# Reading a nanobody interface on acyl carrier protein

Our target is a bacterial acyl carrier protein, the small, acidic, helical protein that carries growing acyl chains during fatty acid synthesis. The binder is a nanobody, a single antibody domain that reaches its target mainly through three loops, CDR1, CDR2 and CDR3. Structures and binding effects alike come from computer prediction, not from measurement, and whether any of these designs really binds is unknown.

Target sequence: MSDSFENEMRDLVSDITEVPADKLIPEADFIDDLDVDSLKAIEIVAAVEKKYRVVIPEEDIPKLRNLAEITSYVNKLRQN

Starting nanobody: QVQLQESGGGLVQAGGSLRLSCAASGTIFAILSAGWYRQAPGKERELVAGITFSGRTKYADSVKGRFTISRDNAKNTVYLQMNSLKPEDTAVYYCAVTIFNWGAPRPLDEYWGQGTQVTVSS

Predicted complex (target, then binder):
Amino acid sequence: MSDSFENEMRDLVSDITEVPADKLIPEADFIDDLDVDSLKAIEIVAAVEKKYRVVIPEEDIPKLRNLAEITSYVNKLRQN
Amino acid sequence: QVQLQESGGGLVQAGGSLRLSCAASGTIFAILSAGWYRQAPGKERELVAGITFSGRTKYADSVKGRFTISRDNAKNTVYLQMNSLKPEDTAVYYCAVTIFNWGAPRPLDEYWGQGTQVTVSS
């Protein structure tokens, strides 16, 4: 697991959500802990698809609840 | 609760144009994906055009180059621009959306409009 990639993801999420990067602890829940709404969630997924040129299946979007989960998911897609 | 309001249908001569709109209203949500479907009398409902949350589109072969799906996320509205209409495009057109609400027990849910009649005269 690359800390550099996780930091790229943290910065992207921070920019979209306006949550400070130091609050984006890997296991912090986007909804319950960080108050990120569903529109912001879709904006994150769209930005990730564009930046990393991956396709995220619609059914997986609700599962990506924290920085660690989205980082791991996208990293796996990029390596296949 | 989410409600869909379809508009823009009607009677048009062959070769003409119509623009369908589908506006979603309700509580907190986001439109994840949307599509326009149509059903002519005696036929099965078919997908006409679809659009994803990132803007990727797809079209039935019968409408490619003539129809364009688009979305305005600020207005929670999906559009279907229909050009070069033919009599075989006559059908009831339905808007369908997948709504994403992270806080809901069913975070993905599908909604359909009541349908709007499009009639293309020869």

Numbering simply runs along each chain, without an antibody numbering scheme.

The target site mixes grease and charge. Its helices offer I31, A41, I42, A46, I61 and P62 as a nonpolar surface, with the acidic residues E49, E58 and E59 around it. Loop residues V54, V55 and I56 lie at the CDR2 side, and S38 and R65 add polar character.

In the starting model, CDR3 supplies F100 and W102 to the nonpolar surface, while P107 and L108 rest on P62. From CDR2, F53 covers I42, V45, A46, E49 and I61, and S54 and R56 both engage E49. From CDR1 come A30, L32 and S33, the last hydrogen-bonded to E58. Each candidate below changes the running best, which begins as this design.

## Candidate 1: W102N

The substitution is in CDR3. The binder's W102 packs against the target's F30, I31, A41, P62 and R65, its backbone hydrogen-bonds to S38, and its side chain hydrogen-bonds to the backbone of P62.

W102N is predicted to bind far worse, so the starting design remains the running best. The model no longer settles on a trustworthy placement, which leaves no new contacts to read. A likely reason is that asparagine, small and polar, cannot replace tryptophan's broad aromatic surface.

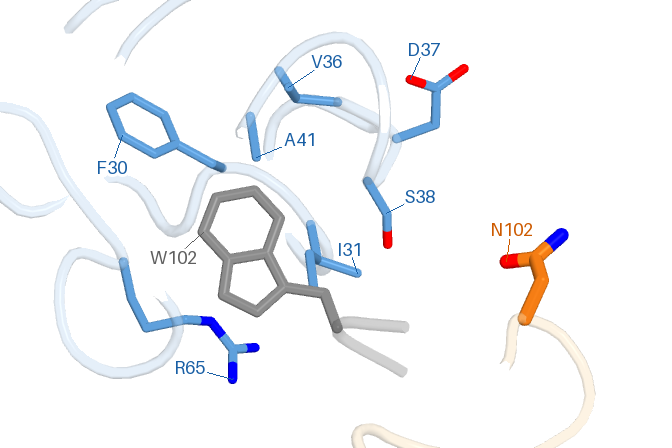
W102N laid onto the earlier design's pose, near target residues F30, I31, S38, A41 and R65, with the old side chain gray, the new one orange and the target blue. Here and below, any dashes link polar atoms that lie close in one sampled model; some don't hold up in repeat predictions, and the text doesn't count them.

## Candidate 2: F100L

Two positions earlier in CDR3, F100 packs on S38, A41, I42, I61 and P62. Leucine is also nonpolar, but smaller and not aromatic.

This candidate is predicted to bind better, and F100L is carried forward. L100 keeps only S38 and I42, and F53 loses its contact with I42. Fewer contacts with a better prediction is a puzzle that the contacts themselves don't explain.

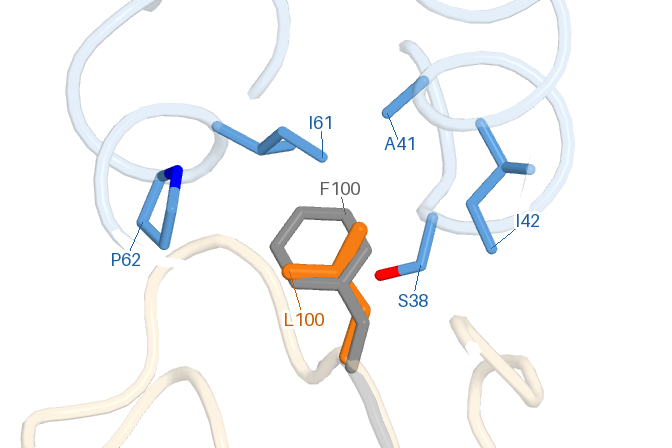
F100L beside target residues S38, A41, I42, I61 and P62.

## Candidate 3: L108F

Near the end of CDR3, L108 packs on P62 alone. The substitution offers a larger, aromatic side chain at the same spot.

L108F is predicted to bind far worse, and L108 stays. No reliable placement emerges, and nothing in the old residue's single contact accounts for so large a drop.

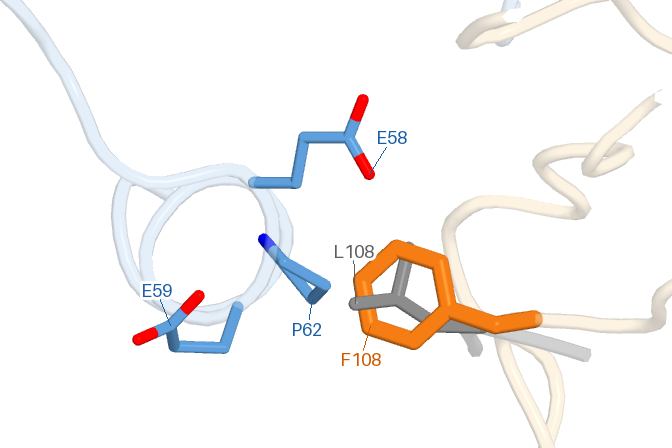
L108F beside target residues E58, E59 and P62.

## Candidate 4: R56F, L100F and L108G

R56, in CDR2, now comes only marginally near E49 and V55. L100 packs on S38 and I42, and L108 on P62. One of the three substitutions, L100F, restores the starting residue.

Together they are predicted to bind far worse, and none is kept. The binder's position is again uncertain. Glycine has no side chain with which to cover P62, which may contribute, but the three effects can't be separated.

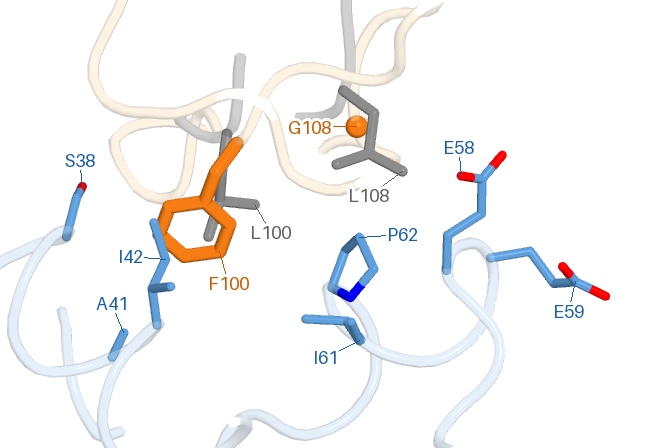
L100F and L108G near target residues S38, I42, E58, E59 and P62.

## Candidate 5: S54F, N101M and W102F

S54, in CDR2, packs on A46 and E49 and hydrogen-bonds to E49. N101 only grazes S38. W102 covers F30, I31, V36, A41, P62 and R65, and keeps its backbone hydrogen bond to S38.

The prediction is far worse binding, so the running best is unchanged. With no dependable pose, the new side chains can't be assigned contacts. One plausible cost is that phenylalanine at 54 cannot make serine's hydrogen bond to E49.

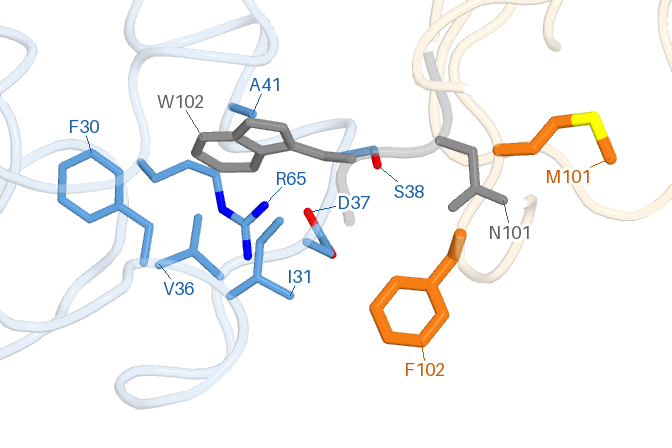
W102F and N101M laid onto the earlier design's pose, near target residues F30, I31, S38, A41 and R65.

## Candidate 6: L32I, F53W, L100F and L108F

In CDR1, L32 packs on I42, E58 and I61. In CDR2, F53 packs on V45, A46, E49 and I61. L100 still sits on S38 and I42, and L108 on P62. All four substitutions stay nonpolar.

This set, too, is predicted to bind far worse, and is dropped. The modelled placement is unreliable. L108F alone fares just as poorly on this same running best, so it may contribute, though four changes at once hide their separate shares.

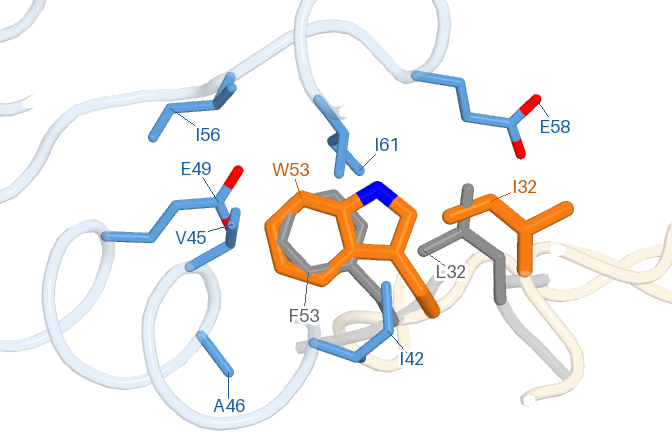
F53W and L32I near target residues I42, V45, A46, E49, E58 and I61.

## Candidate 7: L32G, R56F, L100F and W102Y

L32 touches I42, E58 and I61; R56 has its marginal approach to E49 and V55; L100 packs on S38 and I42. W102 keeps its wide contact with F30, I31, V36, A41, P62 and R65, plus the backbone hydrogen bond to S38.

Binding is predicted to be far worse, and the running best stands. Once more there is no pose firm enough to interpret. Glycine at 32 removes a nonpolar side chain from a nonpolar patch, a probable loss, but one of four changes.

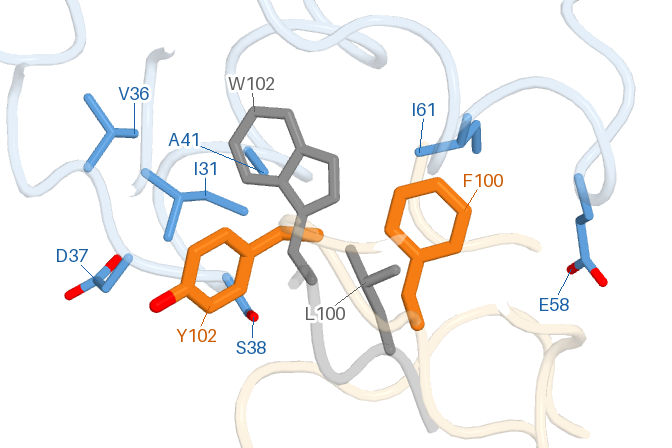
W102Y and L100F laid onto the earlier design's pose, near target residues I31, S38, A41, E58 and I61.

## Candidate 8: T52R, F53A and R56Y

All three substitutions fall in CDR2. T52 has no steady contact with the target, F53 packs on V45, A46, E49 and I61, and R56 is only marginally near E49 and V55.

The trio is predicted to bind better, and all three are carried forward. R52 forms a salt bridge with E49, packs on V55 and hydrogen-bonds to the backbone of I56. Y56 packs on E49 and V55 and hydrogen-bonds to E49's backbone, while A53 has only slight contact with I42 and A46. In CDR3, W102 gains S38 and L108 gains E58. Arginine's positive charge opposite acidic E49 probably helps, though the trio isn't split apart.

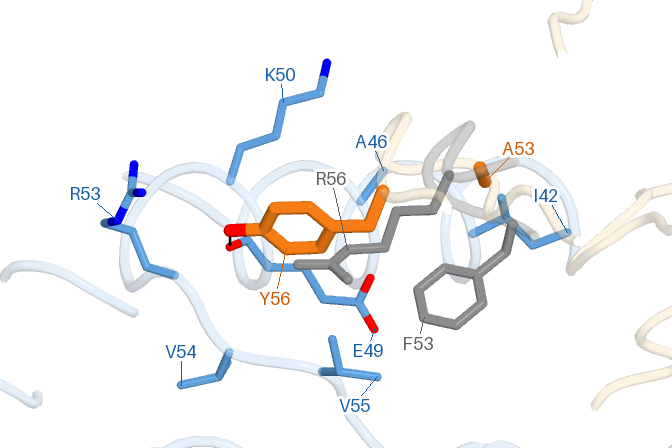
F53A and R56Y near target residues I42, A46, E49, V54 and V55.

## Candidate 9: F29W, S54D and T98I

F29, in CDR1, skims L39. S54 packs on A46 and E49 and hydrogen-bonds to E49. T98, at the start of CDR3, lies at the edge of E58.

The combination is predicted to bind far worse, so none of it is retained. The pose can't be trusted. Aspartate at 54 would place a negative charge near negative E49, a likely source of repulsion, but its two companions could matter as well.

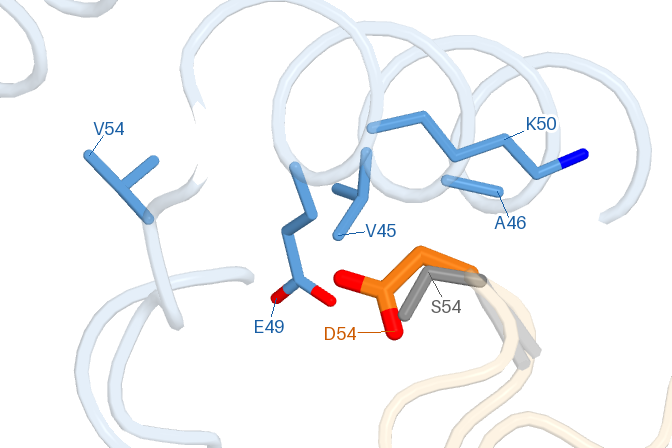
S54D laid onto the earlier design's pose, near target residues V45, A46, E49, K50 and V54.

## Candidate 10: L108F

Here is this substitution again, alone, on a running best with a changed CDR2. L108 now packs on E58 and P62.

It is predicted to bind worse, and leucine stays. This time the pose is readable: F108 keeps E58 and P62, but neighboring W102 loses both its packing on P62 and its hydrogen bond to P62's backbone. That disturbance is a reasonable explanation for the drop.

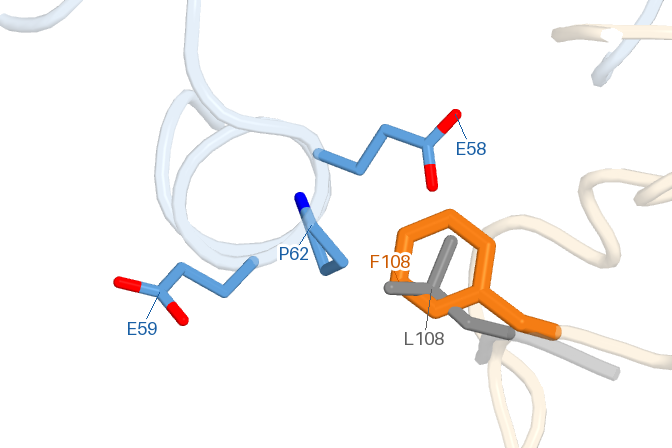
L108F beside target residues E58, E59 and P62.

## Candidate 11: R52L, N101D and P107L

R52 holds its salt bridge with E49, its packing on V55 and its hydrogen bond to the backbone of I56. N101 brushes S38, and P107 packs on P62.

The prediction is far worse binding, and R52, N101 and P107 all remain. No confident arrangement replaces the old one. Leucine carries no charge to pair with E49, which plausibly hurts, although the other two changes cloud the picture.

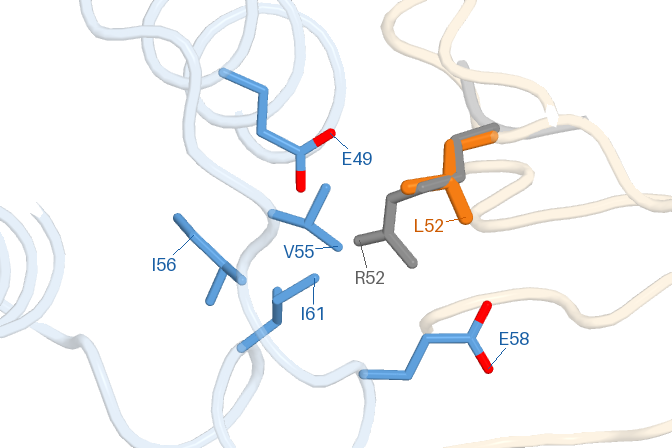
R52L laid onto the earlier design's pose, near target residues E49, V55, I56, E58 and I61.

## Candidate 12: F29R, T98K, L108F and E110D

F29 skims L39, T98 is marginal to E58, and L108 packs on E58 and P62. E110 makes no steady contact. L108F now appears in company.

This candidate is predicted to bind better, and all four substitutions join the running best. K98 packs on E58, and F108 reaches E58, E59 and P62. R29 is still marginal at L39, D110 still touches nothing steadily, and A30 loses L39. Lysine's positive charge suits this acidic edge and may help, but no variant isolates it.

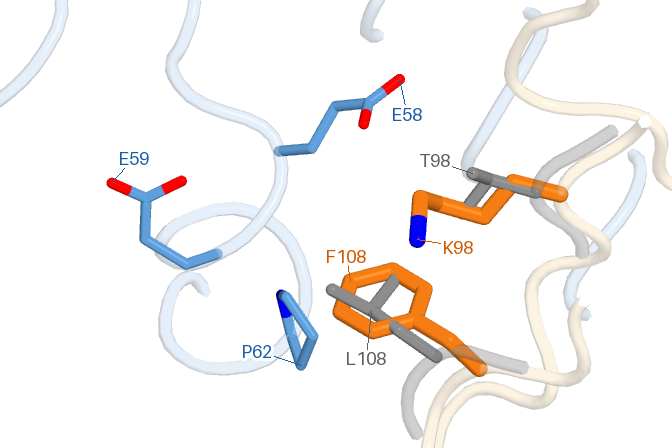
L108F and T98K near target residues E58, E59 and P62.

## Candidate 13: A30N, S33R, A53L and S54T

A30 packs on S38, and S33 hydrogen-bonds to E58. A53 lies lightly near I42 and A46, while S54 packs on A46 and E49 and hydrogen-bonds to E49.

Together the four are predicted to bind far worse, and the running best holds. Yet R33 gains a salt bridge with E58, L53 packs on I42 and A46, T54 preserves serine's contacts, and R29 now packs on L39. Against that, N30 is only marginal, L32 loses I42, R52 loses V55, and Y56 loses its hydrogen bond to E49's backbone. These losses may outweigh the gains, but the contacts don't clearly explain so large a fall.

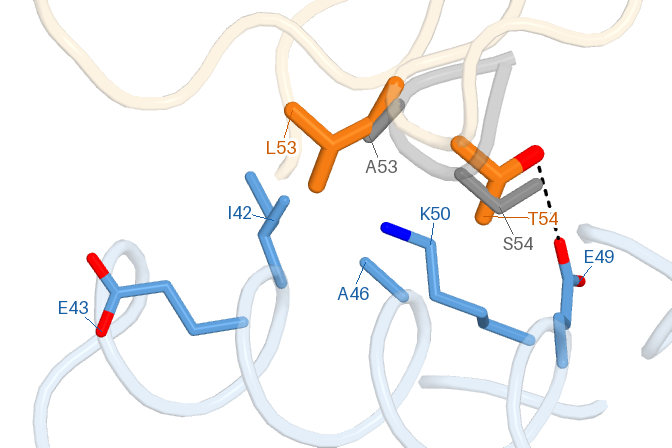
S54T and A53L near target residues I42, E43, A46, E49 and K50.

## Candidate 14: R29I, A30Y, R52Y and Y56M

R29 is marginal at L39, and A30 packs on S38. R52 now bridges both E49 and E58, packs on V55 and hydrogen-bonds to the backbone of I56. Y56 packs on E49 and V55 and hydrogen-bonds to E49's backbone.

The set is predicted to bind far worse, and nothing carries over. The model offers no dependable placement. Losing arginine's charge opposite two glutamates is a likely contributor, not a proven cause.

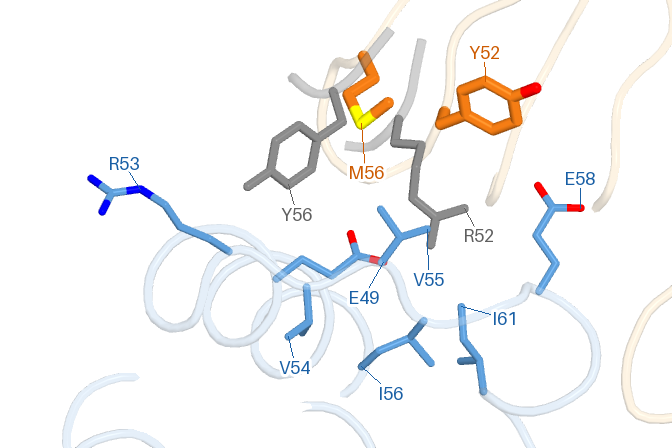
R52Y and Y56M near target residues E49, V54, V55, I56 and E58.

## Candidate 15: R52T, W102F, F108L and D109N

R52 has the contacts just described. W102 covers F30, I31, V36, S38, A41, P62 and R65, with a backbone hydrogen bond to S38 and a side-chain one to P62's backbone. F108 packs on E58, E59 and P62, and D109 touches nothing steadily.

Binding is predicted to be far worse, leaving the running best in place. T52 has no steady contact. F102 keeps I31, A41, P62 and R65 but loses both hydrogen bonds, L108 retains only P62, and L100 no longer packs on S38. N109 is as idle as D109. The lost salt bridges probably matter, alongside the other losses.

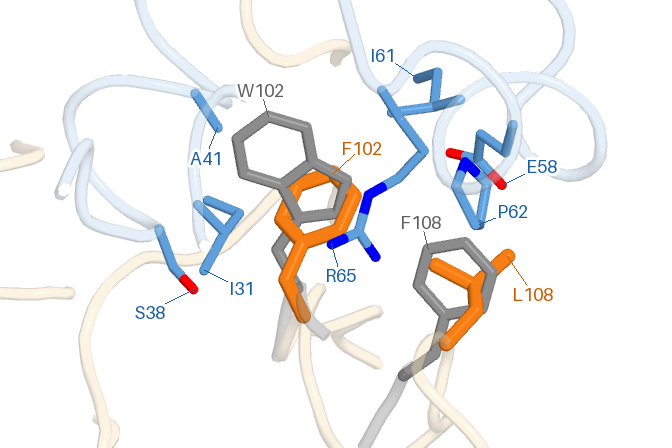
W102F and F108L near target residues I31, S38, A41, E58, P62 and R65.

## Candidate 16: Y56S, L100F and F108L

Y56 packs on E49 and V55 and hydrogen-bonds to E49's backbone. L100 packs on S38 and I42, with a backbone hydrogen bond to S38. F108 packs on E58, E59 and P62.

The trio is predicted to bind worse, and the running best is kept. S56 makes no steady contact and L108 keeps only P62. F100 gains A41, I61 and P62 but loses the backbone hydrogen bond. R52 loses V55 and its bridge to E58, and S54 trades E49 packing for K50. Serine is too small to replace tyrosine's aromatic surface, one possible reason among several.

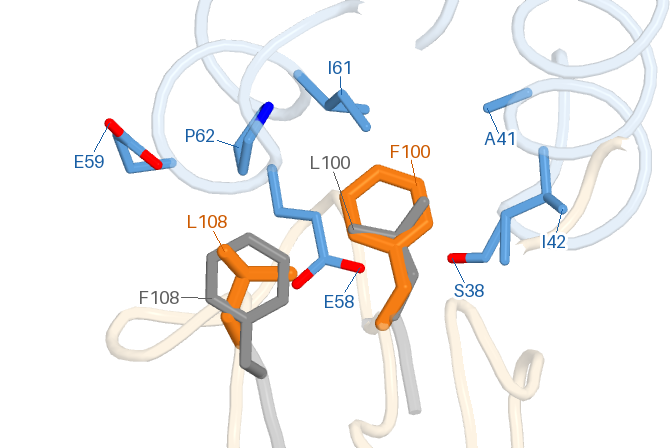
L100F and F108L near target residues S38, A41, I42, E58, E59, I61 and P62.

## The overall best

Candidate 12 is the overall best, and is predicted to bind far better than the starting design. Its modelled interface earns moderate confidence. It carries F29R, T52R, F53A, R56Y, T98K, F100L, L108F and E110D.

Final nanobody: QVQLQESGGGLVQAGGSLRLSCAASGTIRAILSAGWYRQAPGKERELVAGIRASGYTKYADSVKGRFTISRDNAKNTVYLQMNSLKPEDTAVYYCAVKILNWGAPRPFDDYWGQGTQVTVSS

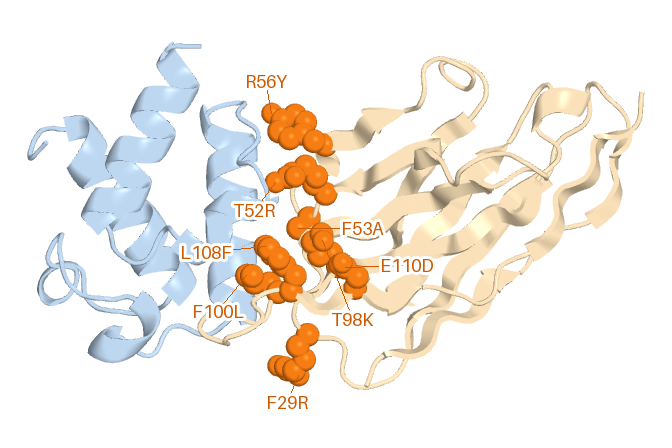
The whole final complex, target pale blue and binder pale orange, with side chains that differ from the start shown as orange spheres.

## What this target wants from a binder

The predictions favor a large aromatic anchor in CDR3. W102 is the clearest case: asparagine alone is far worse, and phenylalanine and tyrosine appear only in sets that fail. At 100, leucine beats phenylalanine in the one direct test, and every set that restores phenylalanine does worse.

Near E49 and E58, they favor positive charge. Arginine at 52 arrives in an improving set, and leucine, tyrosine and threonine there all appear in declining ones. Lysine at 98 fits the same pattern, with less evidence. Charge alone isn't enough, though: S33R gains a salt bridge within a set that is far worse.

Tyrosine at 56 and small alanine at 53 belong to the improving CDR2 trio, so their separate value is unknown. L32 and S54 look worth keeping, as a nonpolar contact and a hydrogen-bonding one; their replacements appear only in losing sets, which is suggestive rather than conclusive.

Position 108 teaches caution. Phenylalanine is predicted to be worse alone, twice, yet belongs to the best design alongside F29R, T98K and E110D. What to avoid, then, is shrinking the tryptophan, removing the positive charge at 52, adding negative charge beside E49, and judging a substitution apart from its neighbors.